# Nanobody variants against a Burkholderiales 3-hydroxyacyl-ACP dehydratase

A glutamate projects from a helix of the target, 3-hydroxyacyl-ACP dehydratase from Burkholderiales, with other acidic residues a turn away on either side and a strip of nonpolar side chains alongside. Every structure and effect described here is computed, and none comes from a binding measurement.

Target sequence: MHRVELTIRADHPAFAGHFPGDPLLPGVSLLAEVLEAVLDDAVMAAAVGESPRIGAVKFLAPVRPGARLAITLEPGPRGLRFEVREGERVAATGQFEAPAR

Starting nanobody (VHH) sequence: QVQLQESGGGLVQPGGSLRLSCAASGFTIYNYTVSWVRQAPGEGREWVSSILRGTIFIYYADSVKGRFTIARDNVKNTLYLLMDSLKSDDTAVYYCARYVYKEQSYSWGQGTQVTVSS

Predicted complex (target, then binder):
Amino acid sequence: MHRVELTIRADHPAFAGHFPGDPLLPGVSLLAEVLEAVLDDAVMAAAVGESPRIGAVKFLAPVRPGARLAITLEPGPRGLRFEVREGERVAATGQFEAPAR
Amino acid sequence: QVQLQESGGGLVQPGGSLRLSCAASGFTIYNYTVSWVRQAPGEGREWVSSILRGTIFIYYADSVKGRFTIARDNVKNTLYLLMDSLKSDDTAVYYCARYVYKEQSYSWGQGTQVTVSS
Repeated sequence: MHRVELTIRADHPAFAGHFPGDPLLPGVSLLAEVLEAVLDDAVMAAAVGESPRIGAVKFLAPVRPGARLAITLEPGPRGLRFEVREGERVAATGQFEAPAR
Repeated sequence: QVQLQESGGGLVQPGGSLRLSCAASGFTIYNYTVSWVRQAPGEGREWVSSILRGTIFIYYADSVKGRFTIARDNVKNTLYLLMDSLKSDDTAVYYCARYVYKEQSYSWGQGTQVTVSS
């Protein structure tokens, strides 16, 4: 199990005008941060391989400017499971898998 | 020096199609999360589609699912957006963007105008 803390800066450019009056981080931007956390750690990167697929993704709560997130990564027999939390609230879950051959 | 150059925009009738291109230089497109982002006059930016770096994972906004197709050509170092069944609501400047992980920021192209009108 590997844990990474990340603050989504309040002026993150993905917020600008995306939902006027209710800025939310796009799900793909959150996934990009999770992927970077995976690739920044050699053990986690090895667990997903060269061209991972992302499966079973669920976006369970919105992520807003300034959010303080904890990303947990757990290797398993089918790849690498991830969970993103803001405090006690789960914002997203999913799994990185090796690509189909 | 990082550069992104969009092309392929234009005027098209509703129901029509366009292919946008984004030629990348100064970096290898496969190694970065890349996106098409659009902005209509007086409105904010909307993430239309993305491919995560080093993966085959593709995201589409609900507003374009089934109509738009993103493609990454690693040989030509170019990102494409194939747009079908265009609607007036698709009228915008379309930007190619490269995500810069450590800075939580993007490198942007200068954009290409797509206008859908009858």

Numbering runs sequentially along each chain and follows no antibody scheme. The glutamate is target E36, which starts out in a salt bridge with binder R53. Much of the rest of CDR2 lies over target V28, L31, A32, L35 and I54, while CDR3 reaches target E33 and the stretch from T7 to P13. Each mutant is made from the working design, the best one so far.

## CDR3 and the CDR2 residues facing the helix

The mutant carrying R53L, E103W and Q104Y is predicted to bind worse than the start. In the starting complex, binder R53 pairs with target E36 and lies against L39. Binder E103 hydrogen-bonds through its backbone to target R9, and binder Q104 bonds to the backbone of target T7 and R9. The mutant has no reliable placement on the target, so its contacts are unknown and any of the changes could be responsible.

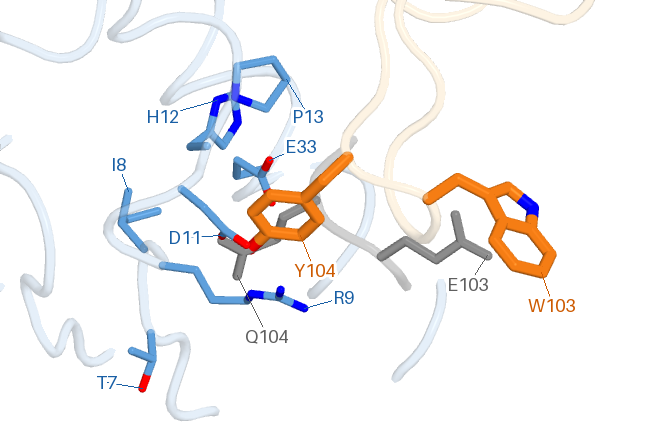
Q104Y and E103W near target T7, R9 and H12, with old side chains in gray, new ones in orange and target residues in blue. Here and below, any dashes link polar atoms that lie close in one sampled model; some don't hold up in repeat predictions, and the text doesn't count them.

Together, Y59I and Y101K are predicted to be neutral, and neither is kept. Binder I59 touches target V28 as the tyrosine does, while position 101 trades packing against target E36 for a salt bridge to D40. The nanobody shifts, so that its R53 also pairs with target D40 but its L52 leaves target L31. These and other gains and losses may roughly cancel.

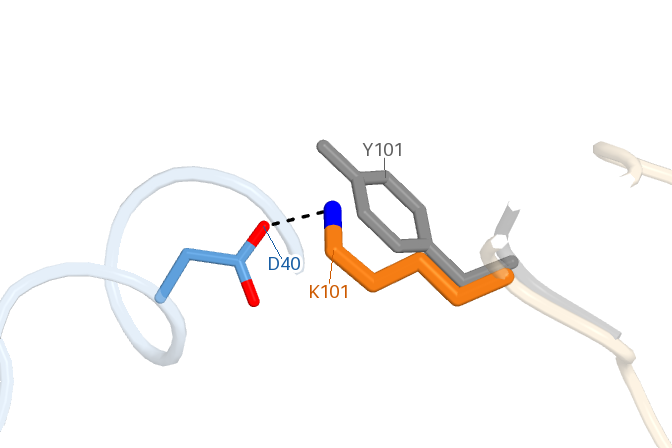
Y101K beside target D40, with the old binder laid onto the new pose.

E103W alone is expected to make little difference, so the start remains the working design. The hydrogen bond to target R9 uses the binder's backbone, which tryptophan supplies as well as glutamate, and the large ring finds no extra contact. This makes E103W an unlikely sole cause of the first mutant's decline.

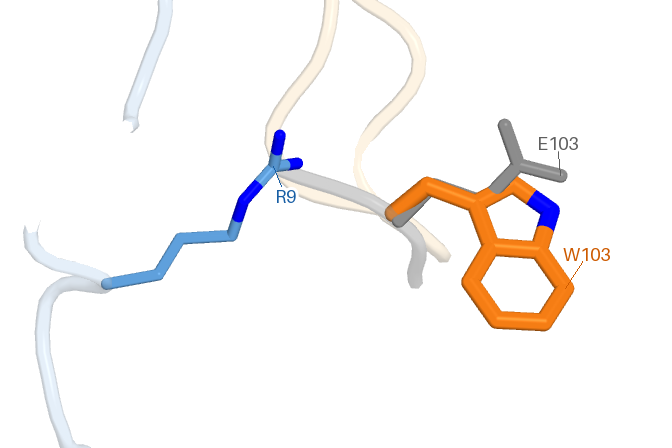
E103W next to target R9.

Placing two arginines in CDR3, Y99R and Y106R, is predicted to be deleterious. Binder Y99 normally hydrogen-bonds to target E33, and binder Y106 rests on target P13 while bonding to S29. No dependable complex emerges with the arginines. Positive charge might seem to suit an acidic helix, but it apparently cannot replace the fit of one or both rings.

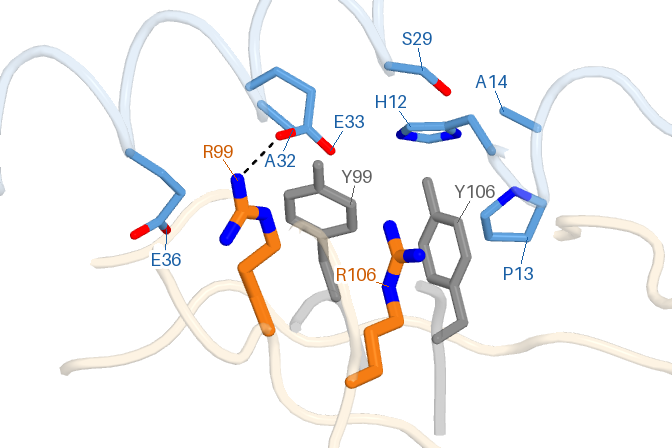
Y99R and Y106R among target P13, S29, E33 and E36.

For I56Q, predicted binding is about the same, and the change is set aside. Binder I56 leans on the target's own R53, whereas glutamine finds no lasting partner. Neighboring binder T55 also loses touch with target L35 and P52. These contacts seem to contribute little to the starting interface.

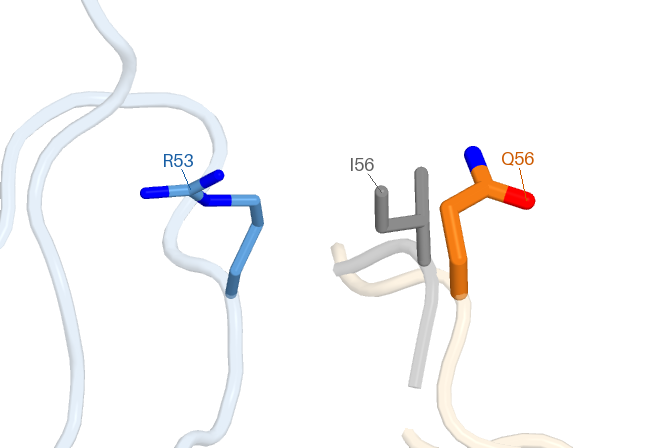
I56Q beside the target's R53.

The pair Y101T and Y106I is expected to hurt. It removes the rings that lie against target E36 and P13, along with the hydroxyl available to target S29. Short, branched side chains may fail to span the same gaps, although the modelled complex is too uncertain to show this.

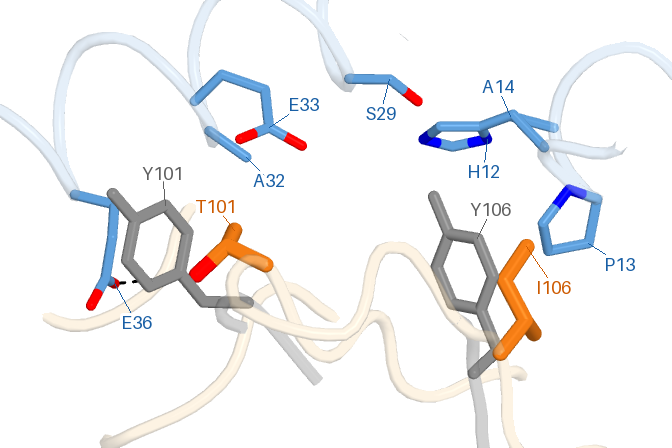
Y106I and Y101T with target P13, S29, E33 and E36.

With Q104K and Y106W, the nanobody is again predicted to bind worse, and the start stays in place. The amide of binder Q104 can both donate and accept hydrogen bonds, which suits the backbone of target T7 and R9, whereas lysine can only donate. Tryptophan preserves a ring for target P13 but is bulkier and lacks a hydroxyl for S29. Without a trustworthy pose, either explanation remains conjecture.

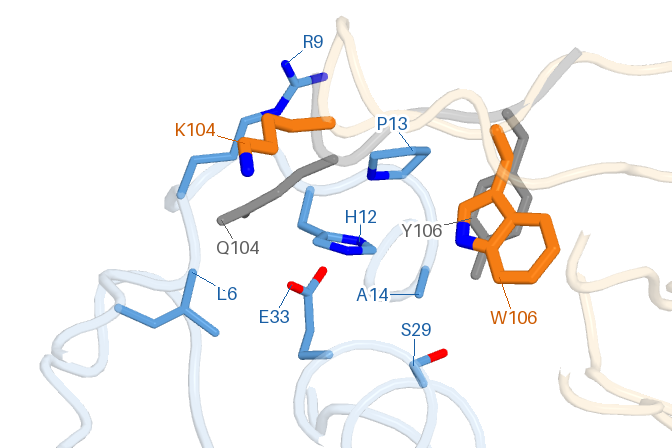
Q104K and Y106W near target R9, H12, P13 and S29, with the variant laid onto the earlier design's pose.

## CDR2 and the nonpolar strip

The combination T33S, R53L and F57Y is predicted to bind better and becomes the working design. Binder T33 only grazes target A32, and serine makes no persistent contact. Binder L53 gives up the salt bridge but still lies against target E36. Binder Y57 retains the phenylalanine's contacts with target L31 and I54 and extends to V57. In the framework, binder R45 gains a hydrogen bond to the backbone of target P13, and binder W47 meets target V28.

Broader nonpolar packing may explain the gain, though no single change can be credited. The salt bridge is evidently dispensable in this setting, which points to Q104Y as the likeliest liability in the first mutant.

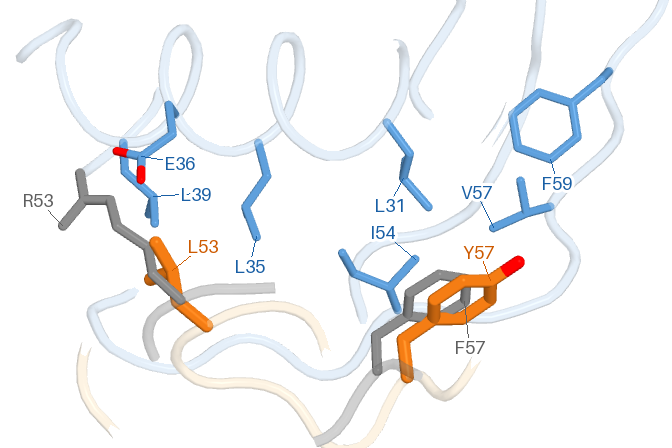
F57Y and R53L with target L31, E36, L39, I54 and V57.

L53N, Y57A and Y101H are predicted to be deleterious as a set and are not carried forward. In the working design, binder L53 touches target E36, binder Y57 covers target L31, I54 and V57, and binder Y101 lies along target E36 and hydrogen-bonds to D40. The mutant cannot be placed with confidence. Alanine would leave the nonpolar patch largely uncovered, a plausible cost that cannot be separated from the other two changes.

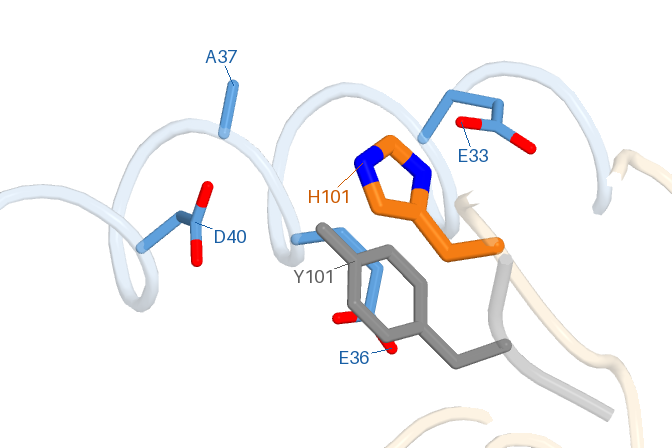
Y101H beside target E33, E36, A37 and D40.

## The acidic face and the start of the helix

On its own, Y99H is expected to help, and it joins the working design. Histidine keeps the tyrosine's hydrogen bond and packing with target E33 and drops its packing against E36. No new contact accounts for the gain. One reading is that a smaller polar ring fits more comfortably beside these glutamates.

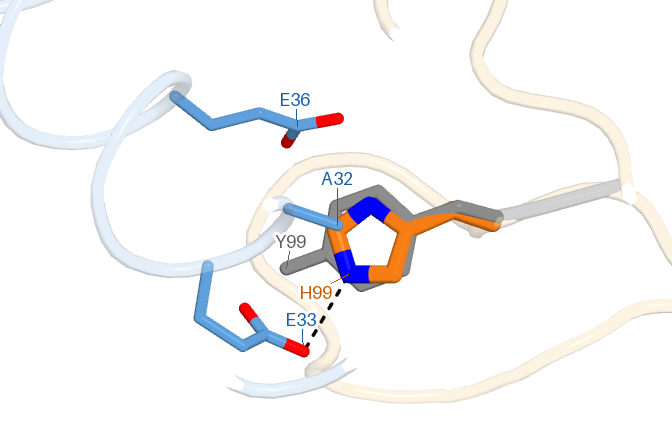
Y99H with target A32, E33 and E36.

Adding I56T and Y59M is predicted to be beneficial, and both are carried forward. Binder I56 by this stage touches target L35, P52 and I54 and makes a backbone hydrogen bond with I54, none of which threonine maintains. Binder M59 reaches target G27 as well as V28, the tyrosine's partner. Binder W47 moves from target A14 to H18 and forms a backbone hydrogen bond with A16, while binder Y30 bonds to target S51.

Flexible methionine may fit the start of the helix more closely than a rigid ring, letting the framework settle against the neighboring loop. The threonine could also contribute, since the changes arrive together.

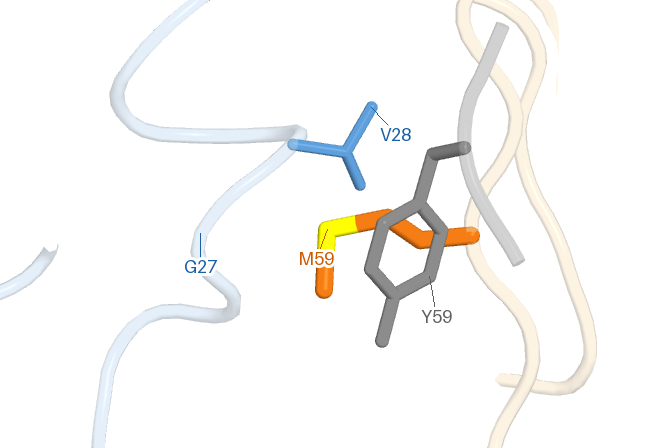
Y59M against target G27 and V28.

## The helix and its flanking loops

Restoring two starting residues with L53R and M59Y is expected to hurt. Binder L53, now resting on target A32 and L35, gives way to an arginine that forms the salt bridge to target E36. Binder Y59 contacts target V28, S29 and A32 but not G27. The pose shifts, taking binder W47 off target H18 and P26 and binder Y30 off target S51. An attractive charge pair apparently does not repay what is lost elsewhere.

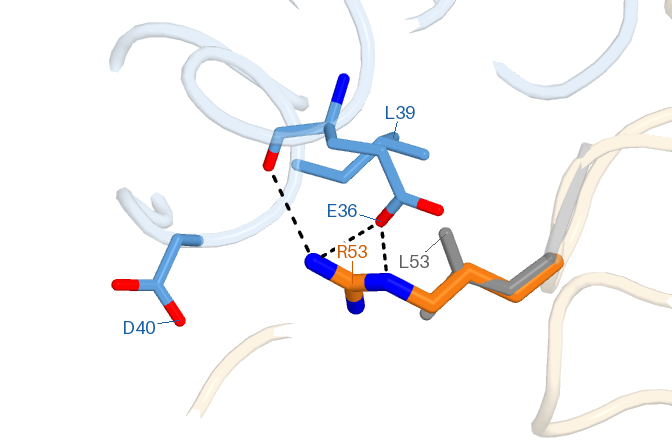
L53R near target E36, L39 and D40, with the old binder laid onto the new pose.

A mutant combining S33K, M59W and Y101M is predicted to bind far worse. No credible pose is found, so only the old contacts offer clues. Binder S33 sits just within reach of target A32 and binder M59 fits against target G27 and V28, so larger side chains could crowd either spot. Methionine at 101 also lacks the hydroxyl of a tyrosine that hydrogen-bonds to the target backbone at E36 and D40.

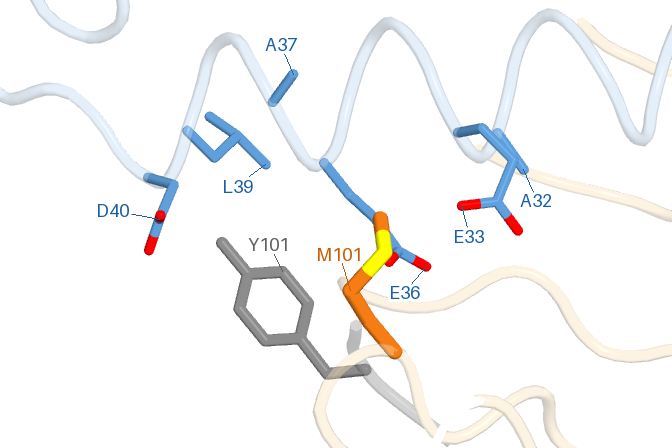
Y101M near target E36, A37 and D40, with the variant laid onto the earlier design's pose.

Y30G with L53R is predicted to be strongly deleterious. Glycine loses the CDR1 hydrogen bond to target S51, and arginine again exchanges target A32 and L35 for E36 and L39. The nanobody shifts, its W47 leaving target H18 and P26 and its S50 leaving target V28. Both mutants that restore arginine move the framework off these residues, suggesting that the salt bridge draws the binder into a poorer position. Glycine may add to the cost by loosening CDR1.

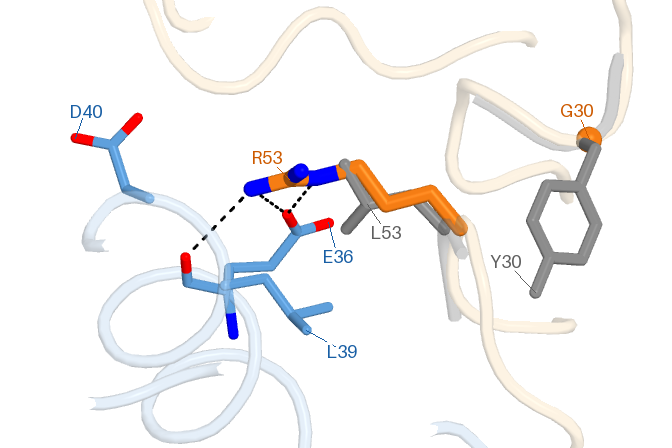
L53R and Y30G with target E36, L39 and D40, the old binder laid onto the new pose.

M59Y and Y106F together are expected to hurt a great deal. Binder Y59 keeps target V28 but loses G27, while binder F106 spreads from target P13 onto H12 and A14. Despite that added packing, binder W47 loses target A16 and H18, and binder Y30 loses target S51. The displaced framework may matter more than the local gain, but the effects of the two changes cannot be separated.

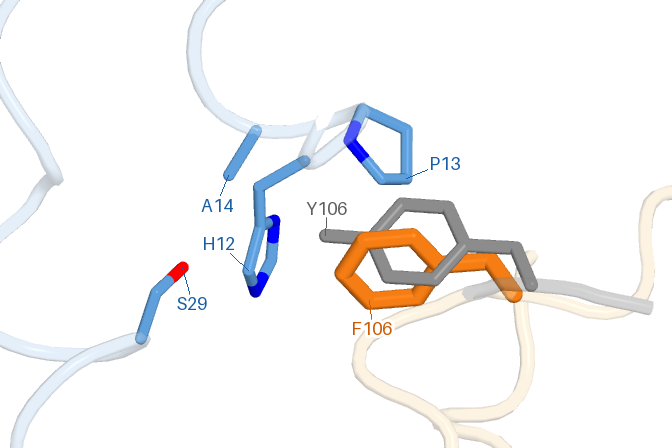
Y106F among target H12, P13, A14 and S29.

The single reversal H99Y is predicted to bind far worse, leaving the working design unchanged. Binder H99 here hydrogen-bonds to target E33 and E36, whereas tyrosine bonds to and lies against target H12 and E33. Binder W47 comes away from target A16 and H18, and binder L52 from target I54. The longer side chain seems to disturb the fit well beyond its own site, in agreement with the earlier predicted benefit of Y99H.

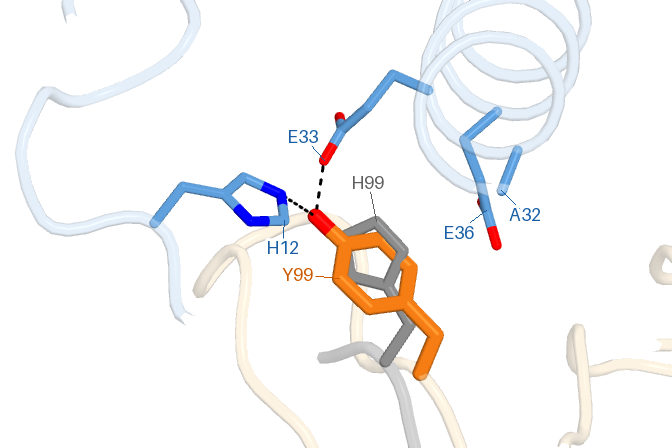
H99Y with target H12, A32, E33 and E36.

## The whole interface

The best design carries T33S, R53L, I56T, F57Y, Y59M and Y99H. It is predicted to bind far better than the start, with moderate confidence in the modelled interface.

Final sequence: QVQLQESGGGLVQPGGSLRLSCAASGFTIYNYSVSWVRQAPGEGREWVSSILLGTTYIMYADSVKGRFTIARDNVKNTLYLLMDSLKSDDTAVYYCARHVYKEQSYSWGQGTQVTVSS

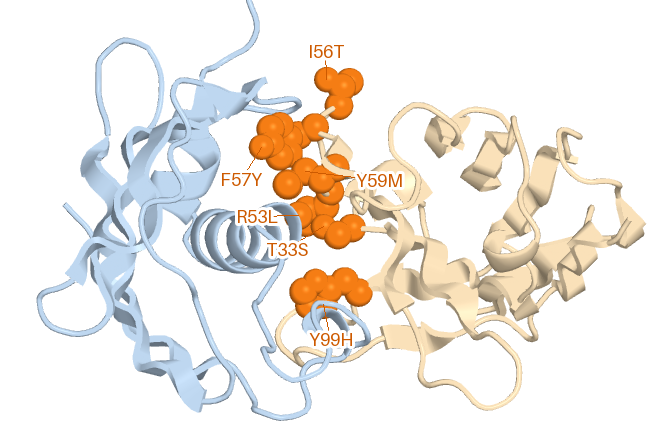
The whole final complex, with the target in pale blue, the binder in pale orange and side chains that differ from the start as orange spheres.

The predictions favor nonpolar and aromatic CDR2 side chains over the target's nonpolar strip. Binder L52, L53 and Y57 together cover target L31, A32, L35 and I54, and flexible M59 fits target G27 and V28. The framework takes part too, with binder W47 against target A16, H18, P26 and V28, and binder Y30 in CDR1 reaches target S51.

On the acidic face, the best-supported preference is histidine over tyrosine at binder position 99, where it bonds to target E33 and E36. Binder Y101 and K102 engage target E36 and D40. The predictions also favor keeping the amide of binder Q104 for the target backbone and the tyrosine at 106 for target P13, although neither is varied alone. Binder positions 56 and 103 tolerate the replacements tried.

The changes to avoid are tyrosine at 99 and, on the weaker evidence of combined mutants, arginine at 53, 99 or 106, added bulk at 33 or 59, and loss of the rings at 30 or 57. Although the helix is acidic, the predictions favor a compact hydrogen-bonding ring and close nonpolar packing around target E36 over a salt bridge to it.